Mutations in a nanobody designed against human uS3m

The target was the human small ribosomal subunit protein uS3m, with this sequence: KNRAARVRVSKGDKPVTYEEAHAPHYIAHRKGWLSLHTGNLDGEDHAAERTVEDVFLRKFMWGTFPGCLADQLVLKRRGNQLEICAVVLRQLSPHKYYFLVGYSETLLSYFYKCPVRLHLQTVPSKVVYKYL

The starting nanobody, numbered sequentially rather than by an antibody scheme, was: EVQLLESGGGEVQPGGSLRLSCAASGFTGIFSVDSWYRQAPGKQREWVSVILQNGYTDYAESVKGRFTISRDNAKNTLYLQMSSLRAEDTAVYYCAKIELDPRFRPSEYWGQGTLVTVKP

Predicted complex (target, then binder):
Amino acid sequence: KNRAARVRVSKGDKPVTYEEAHAPHYIAHRKGWLSLHTGNLDGEDHAAERTVEDVFLRKFMWGTFPGCLADQLVLKRRGNQLEICAVVLRQLSPHKYYFLVGYSETLLSYFYKCPVRLHLQTVPSKVVYKYL
Amino acid sequence: EVQLLESGGGEVQPGGSLRLSCAASGFTGIFSVDSWYRQAPGKQREWVSVILQNGYTDYAESVKGRFTISRDNAKNTLYLQMSSLRAEDTAVYYCAKIELDPRFRPSEYWGQGTLVTVKP
Repeated sequence: KNRAARVRVSKGDKPVTYEEAHAPHYIAHRKGWLSLHTGNLDGEDHAAERTVEDVFLRKFMWGTFPGCLADQLVLKRRGNQLEICAVVLRQLSPHKYYFLVGYSETLLSYFYKCPVRLHLQTVPSKVVYKYL
Repeated sequence: EVQLLESGGGEVQPGGSLRLSCAASGFTGIFSVDSWYRQAPGKQREWVSVILQNGYTDYAESVKGRFTISRDNAKNTLYLQMSSLRAEDTAVYYCAKIELDPRFRPSEYWGQGTLVTVKP
């Protein structure tokens, strides 16, 4: 007999942001409007590549700013420039946030071989999307 | 291995000035963030100022206009010029550095602190 994974039922009292409620791979249904590039347009080439890129960028932000993301992530491609717009909580020391911005821009620019800009804004509390 | 050594602390009268130094030794990475923090007795450590690799600076509201952060890359030394000092500035001042090495591995370093006392 196989061992089934344990299923946990949500209590409905946990506030979550939009990004917490929807995993990064839900681009097609939940997060596509937050990714501003031509790959979302009908008839454009390379839609699959843009989708993989979007998923990677969202996972990167989750891993780099763990528990810090306070609202929706917006991804933009403007010409050859990649922009990531994020709102984060004021829970880390300021020098750590300055470092993480520089780290993210440097690493992603190296990886994608294009300019990457991270636009970060801090807020005192999460933007609640719903309760789980 | 990066080591950070603060100096320049001491006693000063209100309205006076001090210049803190933080000498870094060791190999620098491809990117770094340098900062000053302070901790008054019985209080949590608080951020004072930051300087980025590109020269951008920022300050806590409580010190804006009175403190100036700077860096001498040739000497690998971070400075904090403090002026118009007040009793509330009494604290142990720490420098901190986060470096990113060429393998994209971050490392955080702290100095041991230098005491600044503003006597009434």

Every structure and binding outcome described here was computed, and none was measured.

The first mutant put tryptophan in place of the nanobody's Tyr56, in CDR2, and was predicted to be neutral. Either ring lay against the target's Tyr98, so the larger one found no new partner. Elsewhere, binder Glu108 gained a salt bridge to target Lys96, while binder Phe104 lost contact with target Thr106 and Leu107. The starting design remained the template, the best design so far and the basis for further mutation.

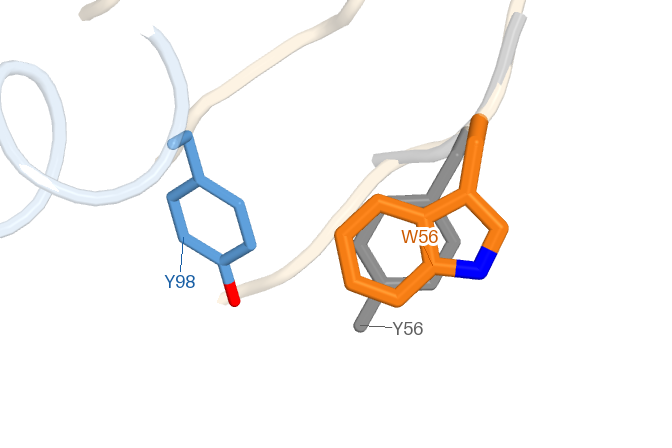
Tryptophan (orange, new) in place of binder Tyr56 (gray, old), with target Tyr98 (blue). Throughout, dashed lines are the polar contacts of just the one model drawn; the text goes by what most predictions agree on, which may be fewer bonds.

Tyrosine in place of Val33, in CDR1, ranked far worse. The valine had nestled among target His95, Tyr98 and Phe99, whereas the mutant could not be placed on the target with confidence. A space that suited a small branched side chain was probably too tight for a phenol ring.

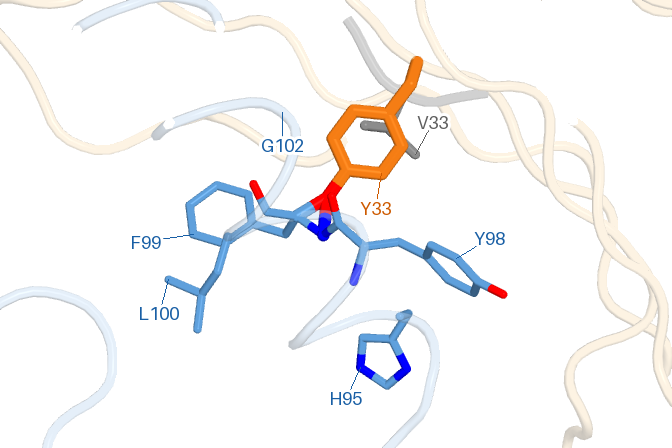
Tyrosine in place of Val33, with the old binder laid onto the new pose near target His95, Tyr98 and Phe99.

Glutamate in place of Asp34 in CDR1, with methionine for Ile98 and glutamine for Glu99 in CDR3, ranked slightly better. Binder Met98 kept the isoleucine's contacts with target His95, Lys96 and Phe99. Both before and after, binder position 34 had no lasting contact and position 99 only grazed target Phe99. Flexible methionine may have fitted more comfortably, but the contacts did not show which mutation helped. All three were carried into the template.

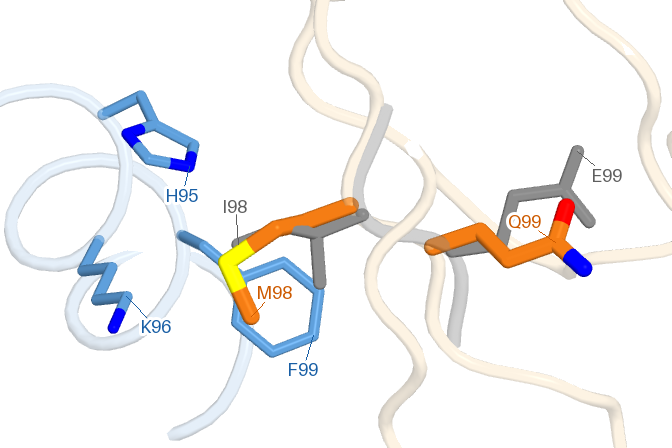
Methionine for Ile98 and glutamine for Glu99, with target His95, Lys96 and Phe99.

A mutant combining isoleucine in place of Thr28, tyrosine for Phe31, lysine for Tyr56 and methionine for Leu100 was predicted to bind worse. In CDR1, position 28 stayed out of the interface, and Tyr31 kept target Phe99 and Gly102 but lost Tyr103. The lysine gave up the contact with target Tyr98, while Met100 in CDR3 met target Phe99 and Tyr103 as leucine had. Binder Met98 also parted from target Lys96, and binder Phe104 from target Leu107. New contacts with target Pro94 and His95 apparently did not offset these scattered losses.

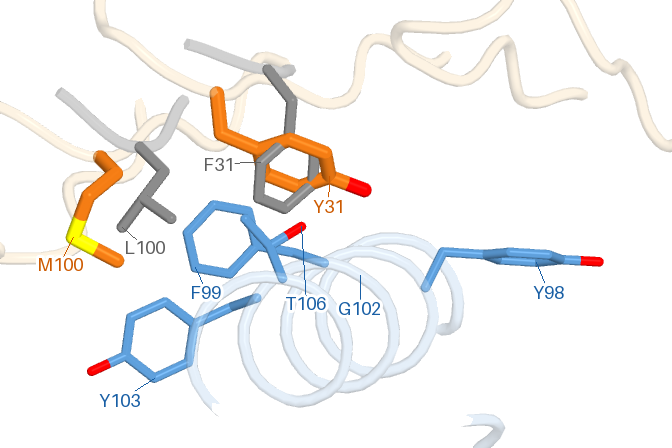
Tyrosine for Phe31 and methionine for Leu100, with target Phe99, Gly102 and Tyr103.

With tyrosine in place of Phe31, threonine for Leu52 and glycine for Ser107, the nanobody ranked about the same, and the template was kept. Thr52 in CDR2 still reached target Tyr98, suggesting that a smaller, more polar residue could serve there. Position 107 in CDR3 had no steady partner in either form. Binder Tyr31 again missed target Tyr103, and framework Tyr37 lost target Ser93, at no evident net cost.

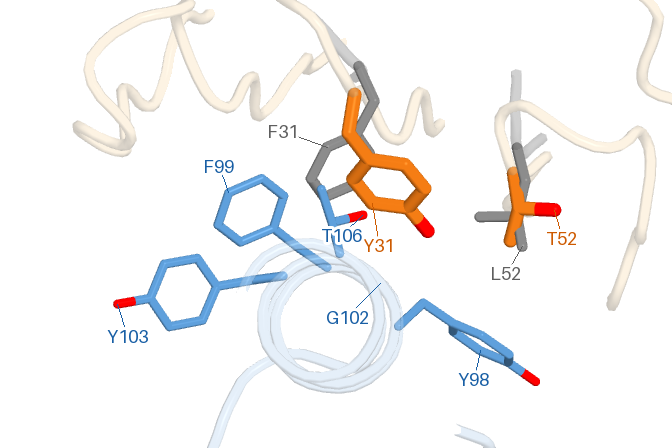
Tyrosine for Phe31 and threonine for Leu52, with target Tyr98, Phe99 and Gly102.

Histidine in place of Ala96, at the base of CDR3, was predicted to be neutral and was not retained. Its ring rested against target His95, which alanine had only brushed, and binder Tyr56 gained a hydrogen bond to target Tyr98. However, binder Tyr37, Met98 and Trp110 lost their respective contacts with target Ser93, Lys96 and His95. The added bulk seemed to trade some contacts for others.

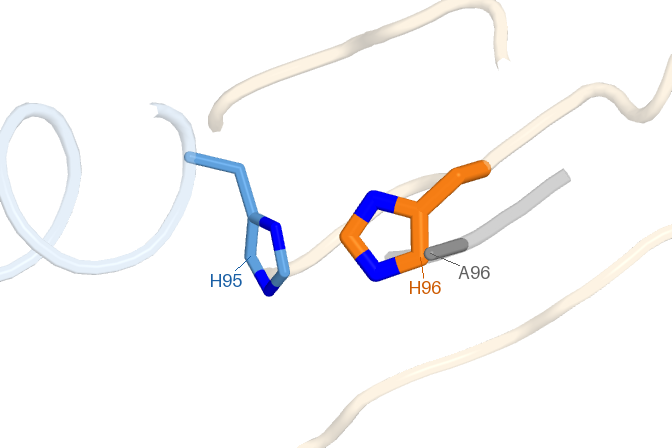
Histidine in place of Ala96, with target His95.

Tyrosine in place of Phe31, lysine for Tyr56, isoleucine for Leu100 and glycine for Phe104 together were predicted to diminish binding. Binder positions 31 and 100 kept their partners, but the lysine let go of target Tyr98, and framework Trp110 left target His95. Phe104 in CDR3 had covered target Thr106, Leu107 and Tyr110, and glycine, lacking a side chain, held none of them. Uncovering that largely hydrophobic patch was a plausible cause, though this mutation was not tested alone.

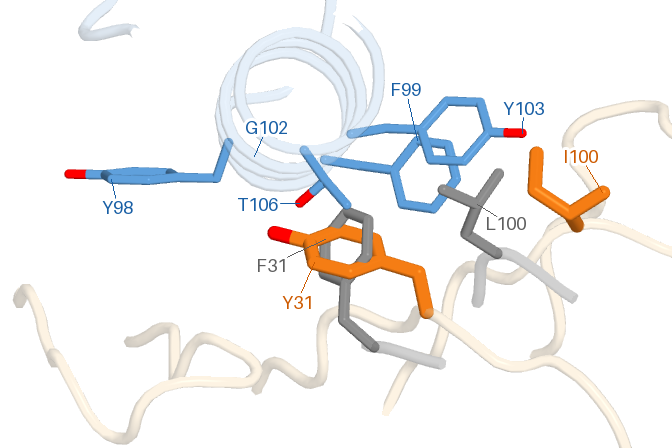
Tyrosine for Phe31 and isoleucine for Leu100, with target Phe99, Gly102 and Tyr103.

When tyrosine in place of Phe31 and isoleucine for Leu100 came with glutamate for Gln99, the modelled interface deteriorated. Binder Ile100 still met target Phe99 and Tyr103, and the restored glutamate only skimmed target Phe99, as glutamine had. Binder Tyr31 lost target Tyr103 and binder Trp110 lost target His95, although framework Tyr37 gained a hydrogen bond to target Ser93. Isoleucine's branching near the backbone or the returning negative charge may have mattered, but the contacts did not settle it.

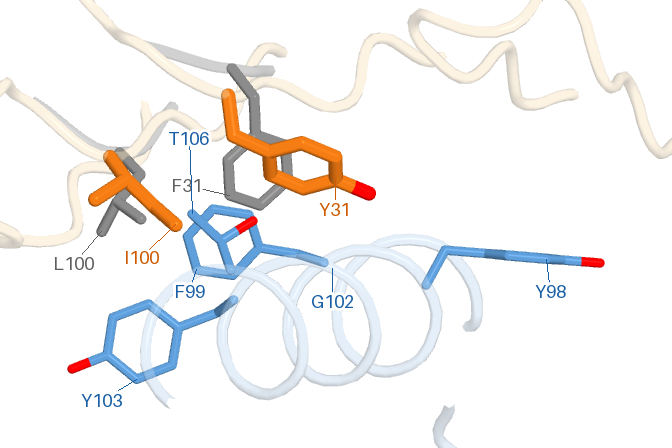
Tyrosine for Phe31 and isoleucine for Leu100, near target Tyr98, Phe99 and Tyr103.

The next mutant carried tyrosine in place of Ser35, isoleucine for both Met98 and Pro106, and histidine for Glu108, and it ranked far worse. No reliable binding geometry emerged. In the template, Ser35 of CDR1 had lain at the edge of target His95, which binder Met98 touched and binder Glu108 hydrogen-bonded, while Pro106 of CDR3 leaned on target Phe99. Tyrosine may have crowded the target's histidine, and removing proline may have loosened the loop.

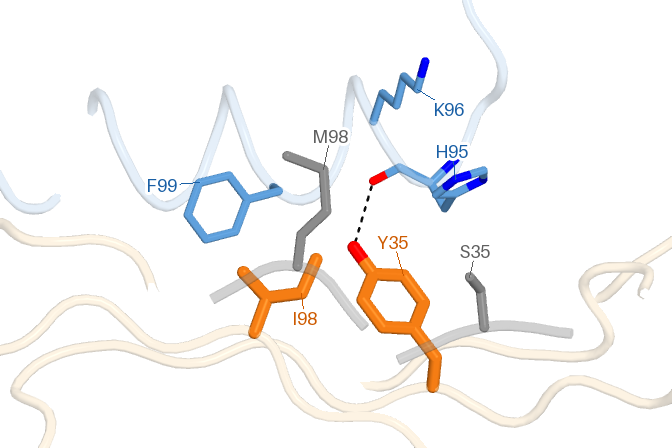
Isoleucine for Met98 and tyrosine for Ser35, with target His95, Lys96 and Phe99.

On its own, lysine in place of Tyr56 was predicted to be slightly beneficial, and it joined the template. The lysine made only glancing contact with target Tyr98, so an aromatic ring here appeared dispensable. Hydrogen bonds formed from binder Ser35 to target His95 and from binder Tyr37 to target Ser93, replacing those from binder Tyr37 and Glu108 to that histidine. Binder Met98 lost target Lys96. The small gain may have come from this rearrangement, and it suggested that lysine alone had not caused the earlier setbacks.

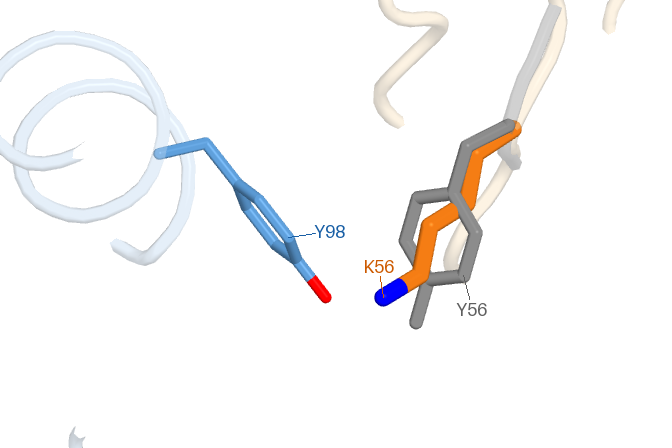
Lysine in place of Tyr56, with target Tyr98.

Tyrosine in place of Phe31, glycine for Asn54 and methionine for Leu100 left predicted binding essentially unchanged, so the template stood. Binder Tyr31 hydrogen-bonded to the backbone of target Tyr98, binder Met100 extended to target Thr106, and the backbone of binder Phe104 bonded to target Tyr103. Position 54 in CDR2 stayed clear of the target. Binder Tyr37 regained its bond to target His95 and binder Met98 its contact with target Lys96, but binder Val33 and Ser35 both withdrew from the histidine, perhaps cancelling the gains.

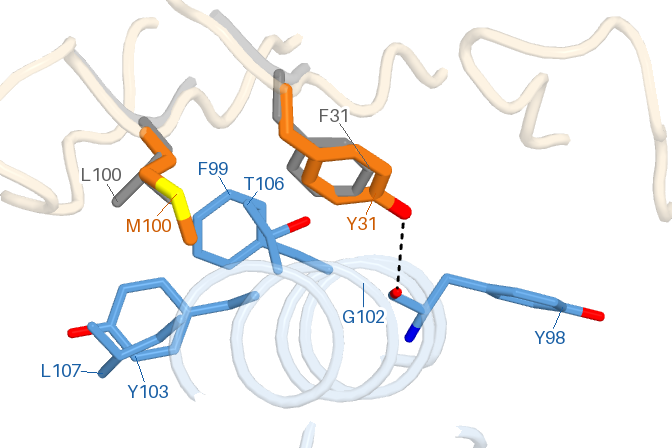
Tyrosine for Phe31 and methionine for Leu100, with target Tyr98, Phe99, Tyr103 and Thr106.

Leucine in place of Ser35, serine for Asp58, phenylalanine for Gln99 and arginine for Phe104 were jointly predicted to be strongly deleterious. The modelled complex was too uncertain to read, leaving only the old contacts as clues. Binder Ser35 had hydrogen-bonded to target His95, and Asp58 in CDR2 to target Tyr98. Leucine's side chain could make no such bond, serine may have been too short to replace aspartate, and arginine brought a charge where a ring had covered target Leu107 and Tyr110. Any of these could have contributed.

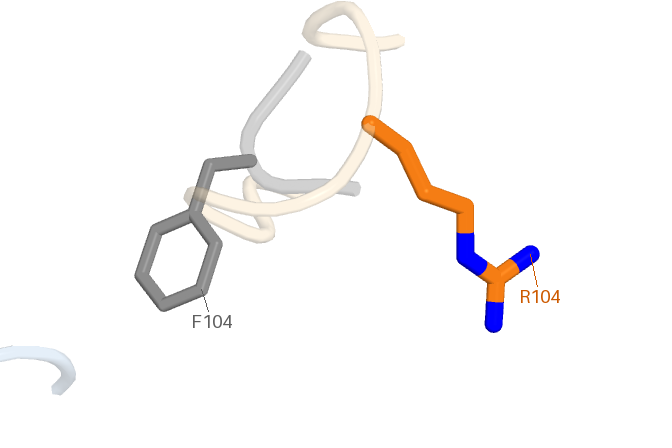
Arginine in place of Phe104, with the old binder laid onto the new pose and no target residue near enough to draw.

A mutant with valine in place of Phe31, tryptophan for Leu52 and tyrosine for Phe104 was predicted to bind far worse. It too lacked a trustworthy pose. Valine may have left a gap over target Phe99 and Gly102, where the glycine offered room for a ring. Tryptophan may have been too bulky beside target Tyr98, and the new hydroxyl at binder position 104 may have suited the patch around target Leu107 poorly.

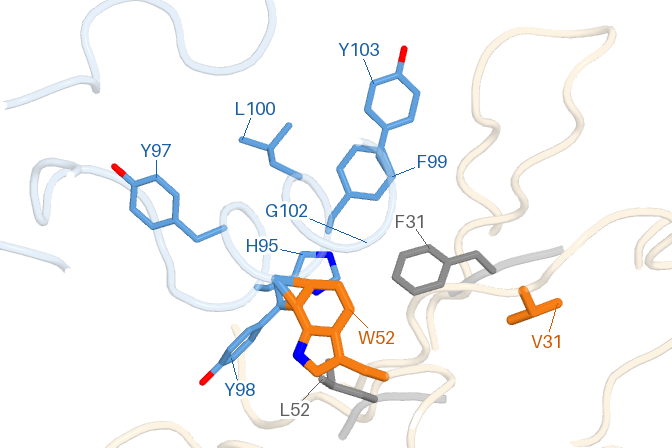
Tryptophan for Leu52 and valine for Phe31, with target Tyr98, Phe99 and Gly102.

Asparagine in place of Ser35, isoleucine for Pro106 and tyrosine for both Phe104 and Glu108 ranked far worse, with no dependable placement on the target. These mutations replaced the binder's hydrogen-bond partner for target His95, its salt-bridge partner for target Lys96, and CDR3 residues lying against target Phe99, Thr106, Leu107 and Tyr110. Their effects could not be separated, although every mutant that enlarged Ser35 had fared similarly.

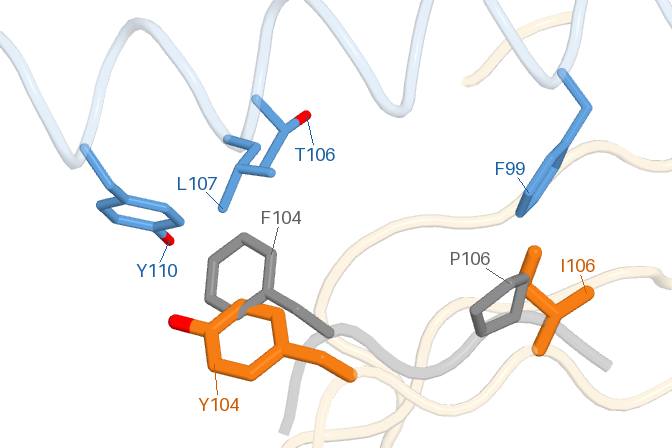
Tyrosine for Phe104 and isoleucine for Pro106, with target Phe99, Thr106, Leu107 and Tyr110.

With valine in place of Thr28, arginine for Lys56 and isoleucine for Met98, the modelled interface deteriorated. The valine found no partner, the arginine merely brushed target Glu105, and the isoleucine added target Lys96 to methionine's contacts. The cost may have been indirect: binder Phe31 shifted from target Phe99 and Gly102 to Tyr103 and Thr106, about a helical turn away. Binder Ser35 also lost its hydrogen bond to target His95, though framework Tyr37 gained one to that residue's backbone.

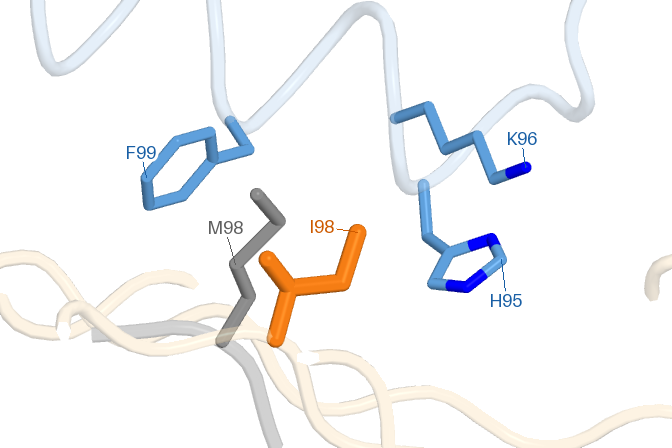
Isoleucine in place of Met98, with target His95, Lys96 and Phe99.

Tyrosine in place of Phe31, methionine for Leu100, asparagine for Arg103 and serine for Glu108 were together predicted to boost binding, and this mutant became the template. Binder Tyr31 hydrogen-bonded to the backbone of target Tyr98, which phenylalanine's side chain could not do. Binder Met100 stretched beyond target Phe99 and Tyr103 to Thr106 and Leu107. Target Tyr103 gained a hydrogen bond with the backbone of binder Phe104 and a contact with binder Pro106. Binder Met98 recovered target Lys96, while binder Val33 lost target His95. Neither Asn103 nor Ser108 in CDR3 held the target, so the gain came despite losing the salt bridge to target Lys96. Since Tyr31 and Met100 had earlier appeared in a neutral mutant, the other two mutations may have helped the loop settle against the helix.

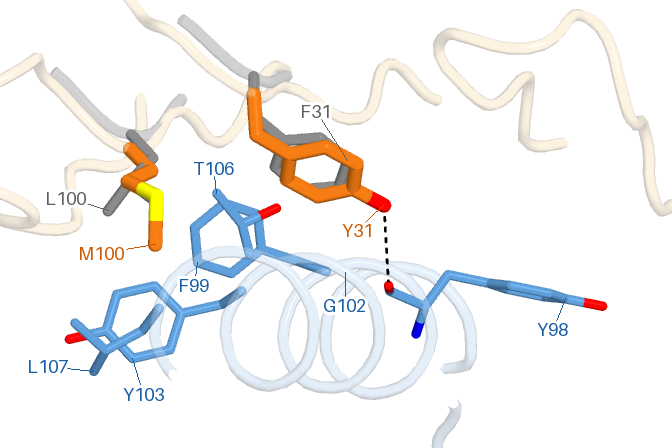
Tyrosine for Phe31 and methionine for Leu100, with target Tyr98, Phe99, Tyr103, Thr106 and Leu107.

Glycine in place of Asn54, tried alone, was predicted to be neutral and was not adopted. Neither residue engaged the target steadily, and binder Met100 lost its reach to target Leu107 without evident penalty.

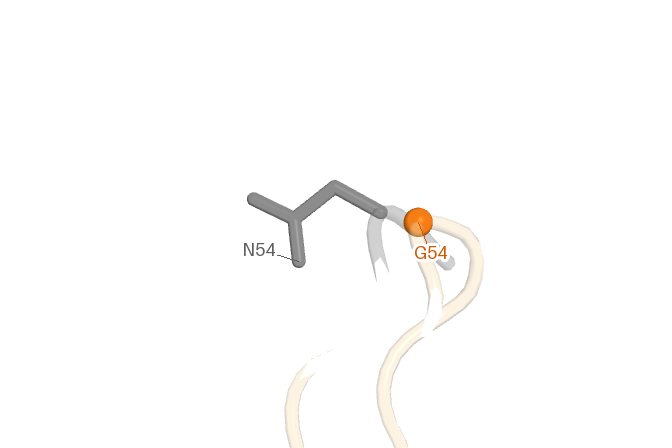
Glycine in place of Asn54, with no target residue near enough to draw.

The best design overall carried Tyr31, Glu34, Lys56, Met98, Gln99, Met100, Asn103 and Ser108. It ranked far better than the starting nanobody, and its interface was predicted with moderate confidence. Its sequence was: EVQLLESGGGEVQPGGSLRLSCAASGFTGIYSVESWYRQAPGKQREWVSVILQNGKTDYAESVKGRFTISRDNAKNTLYLQMSSLRAEDTAVYYCAKMQMDPNFRPSSYWGQGTLVTVKP

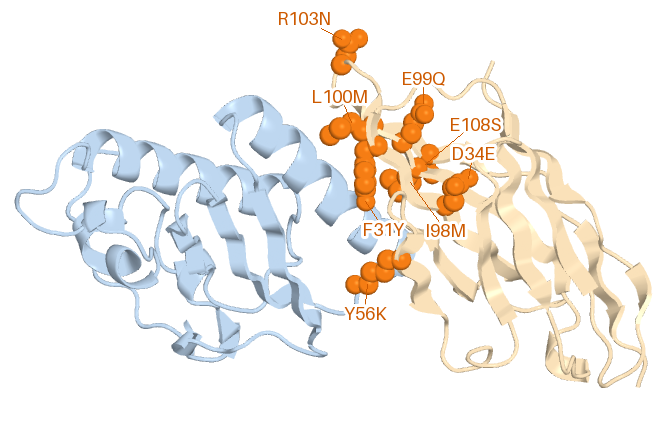
The whole final complex, with the target pale blue, the binder pale orange and side chains that differ from the start as orange spheres.

The predictions favored a binder that covered the target's helical surface from Pro94 to Tyr110 with hydrophobic side chains and well-placed hydrogen bonds. At one end, binder Trp47 lay on target Pro94, while binder Tyr37 and the small, polar Ser35 bonded to target Ser93 and His95, respectively. Target Tyr98 was held by the binder's aliphatic Val33, Val50 and Leu52, with a hydrogen bond from Asp58. An aromatic residue at binder position 31 covered target Phe99 and Gly102. In CDR3, flexible methionines at 98 and 100, together with Pro106, surrounded target Phe99, and binder Phe104 covered target Leu107 and Tyr110. Tyr31 and the methionines were favored only within combinations, and neither a ring at binder position 56 nor a salt bridge from position 108 appeared necessary.

The clearest thing to avoid was a bulky ring at binder position 33, the only single mutation predicted to be strongly deleterious. The predictions also disfavored every mutant that enlarged Ser35, replaced Phe104 or Pro106, or put isoleucine at binder position 98 or 100, although those mutations always came with others. Extra contacts were no guarantee of a better rank, as gains in one place often came with losses elsewhere, especially around target His95.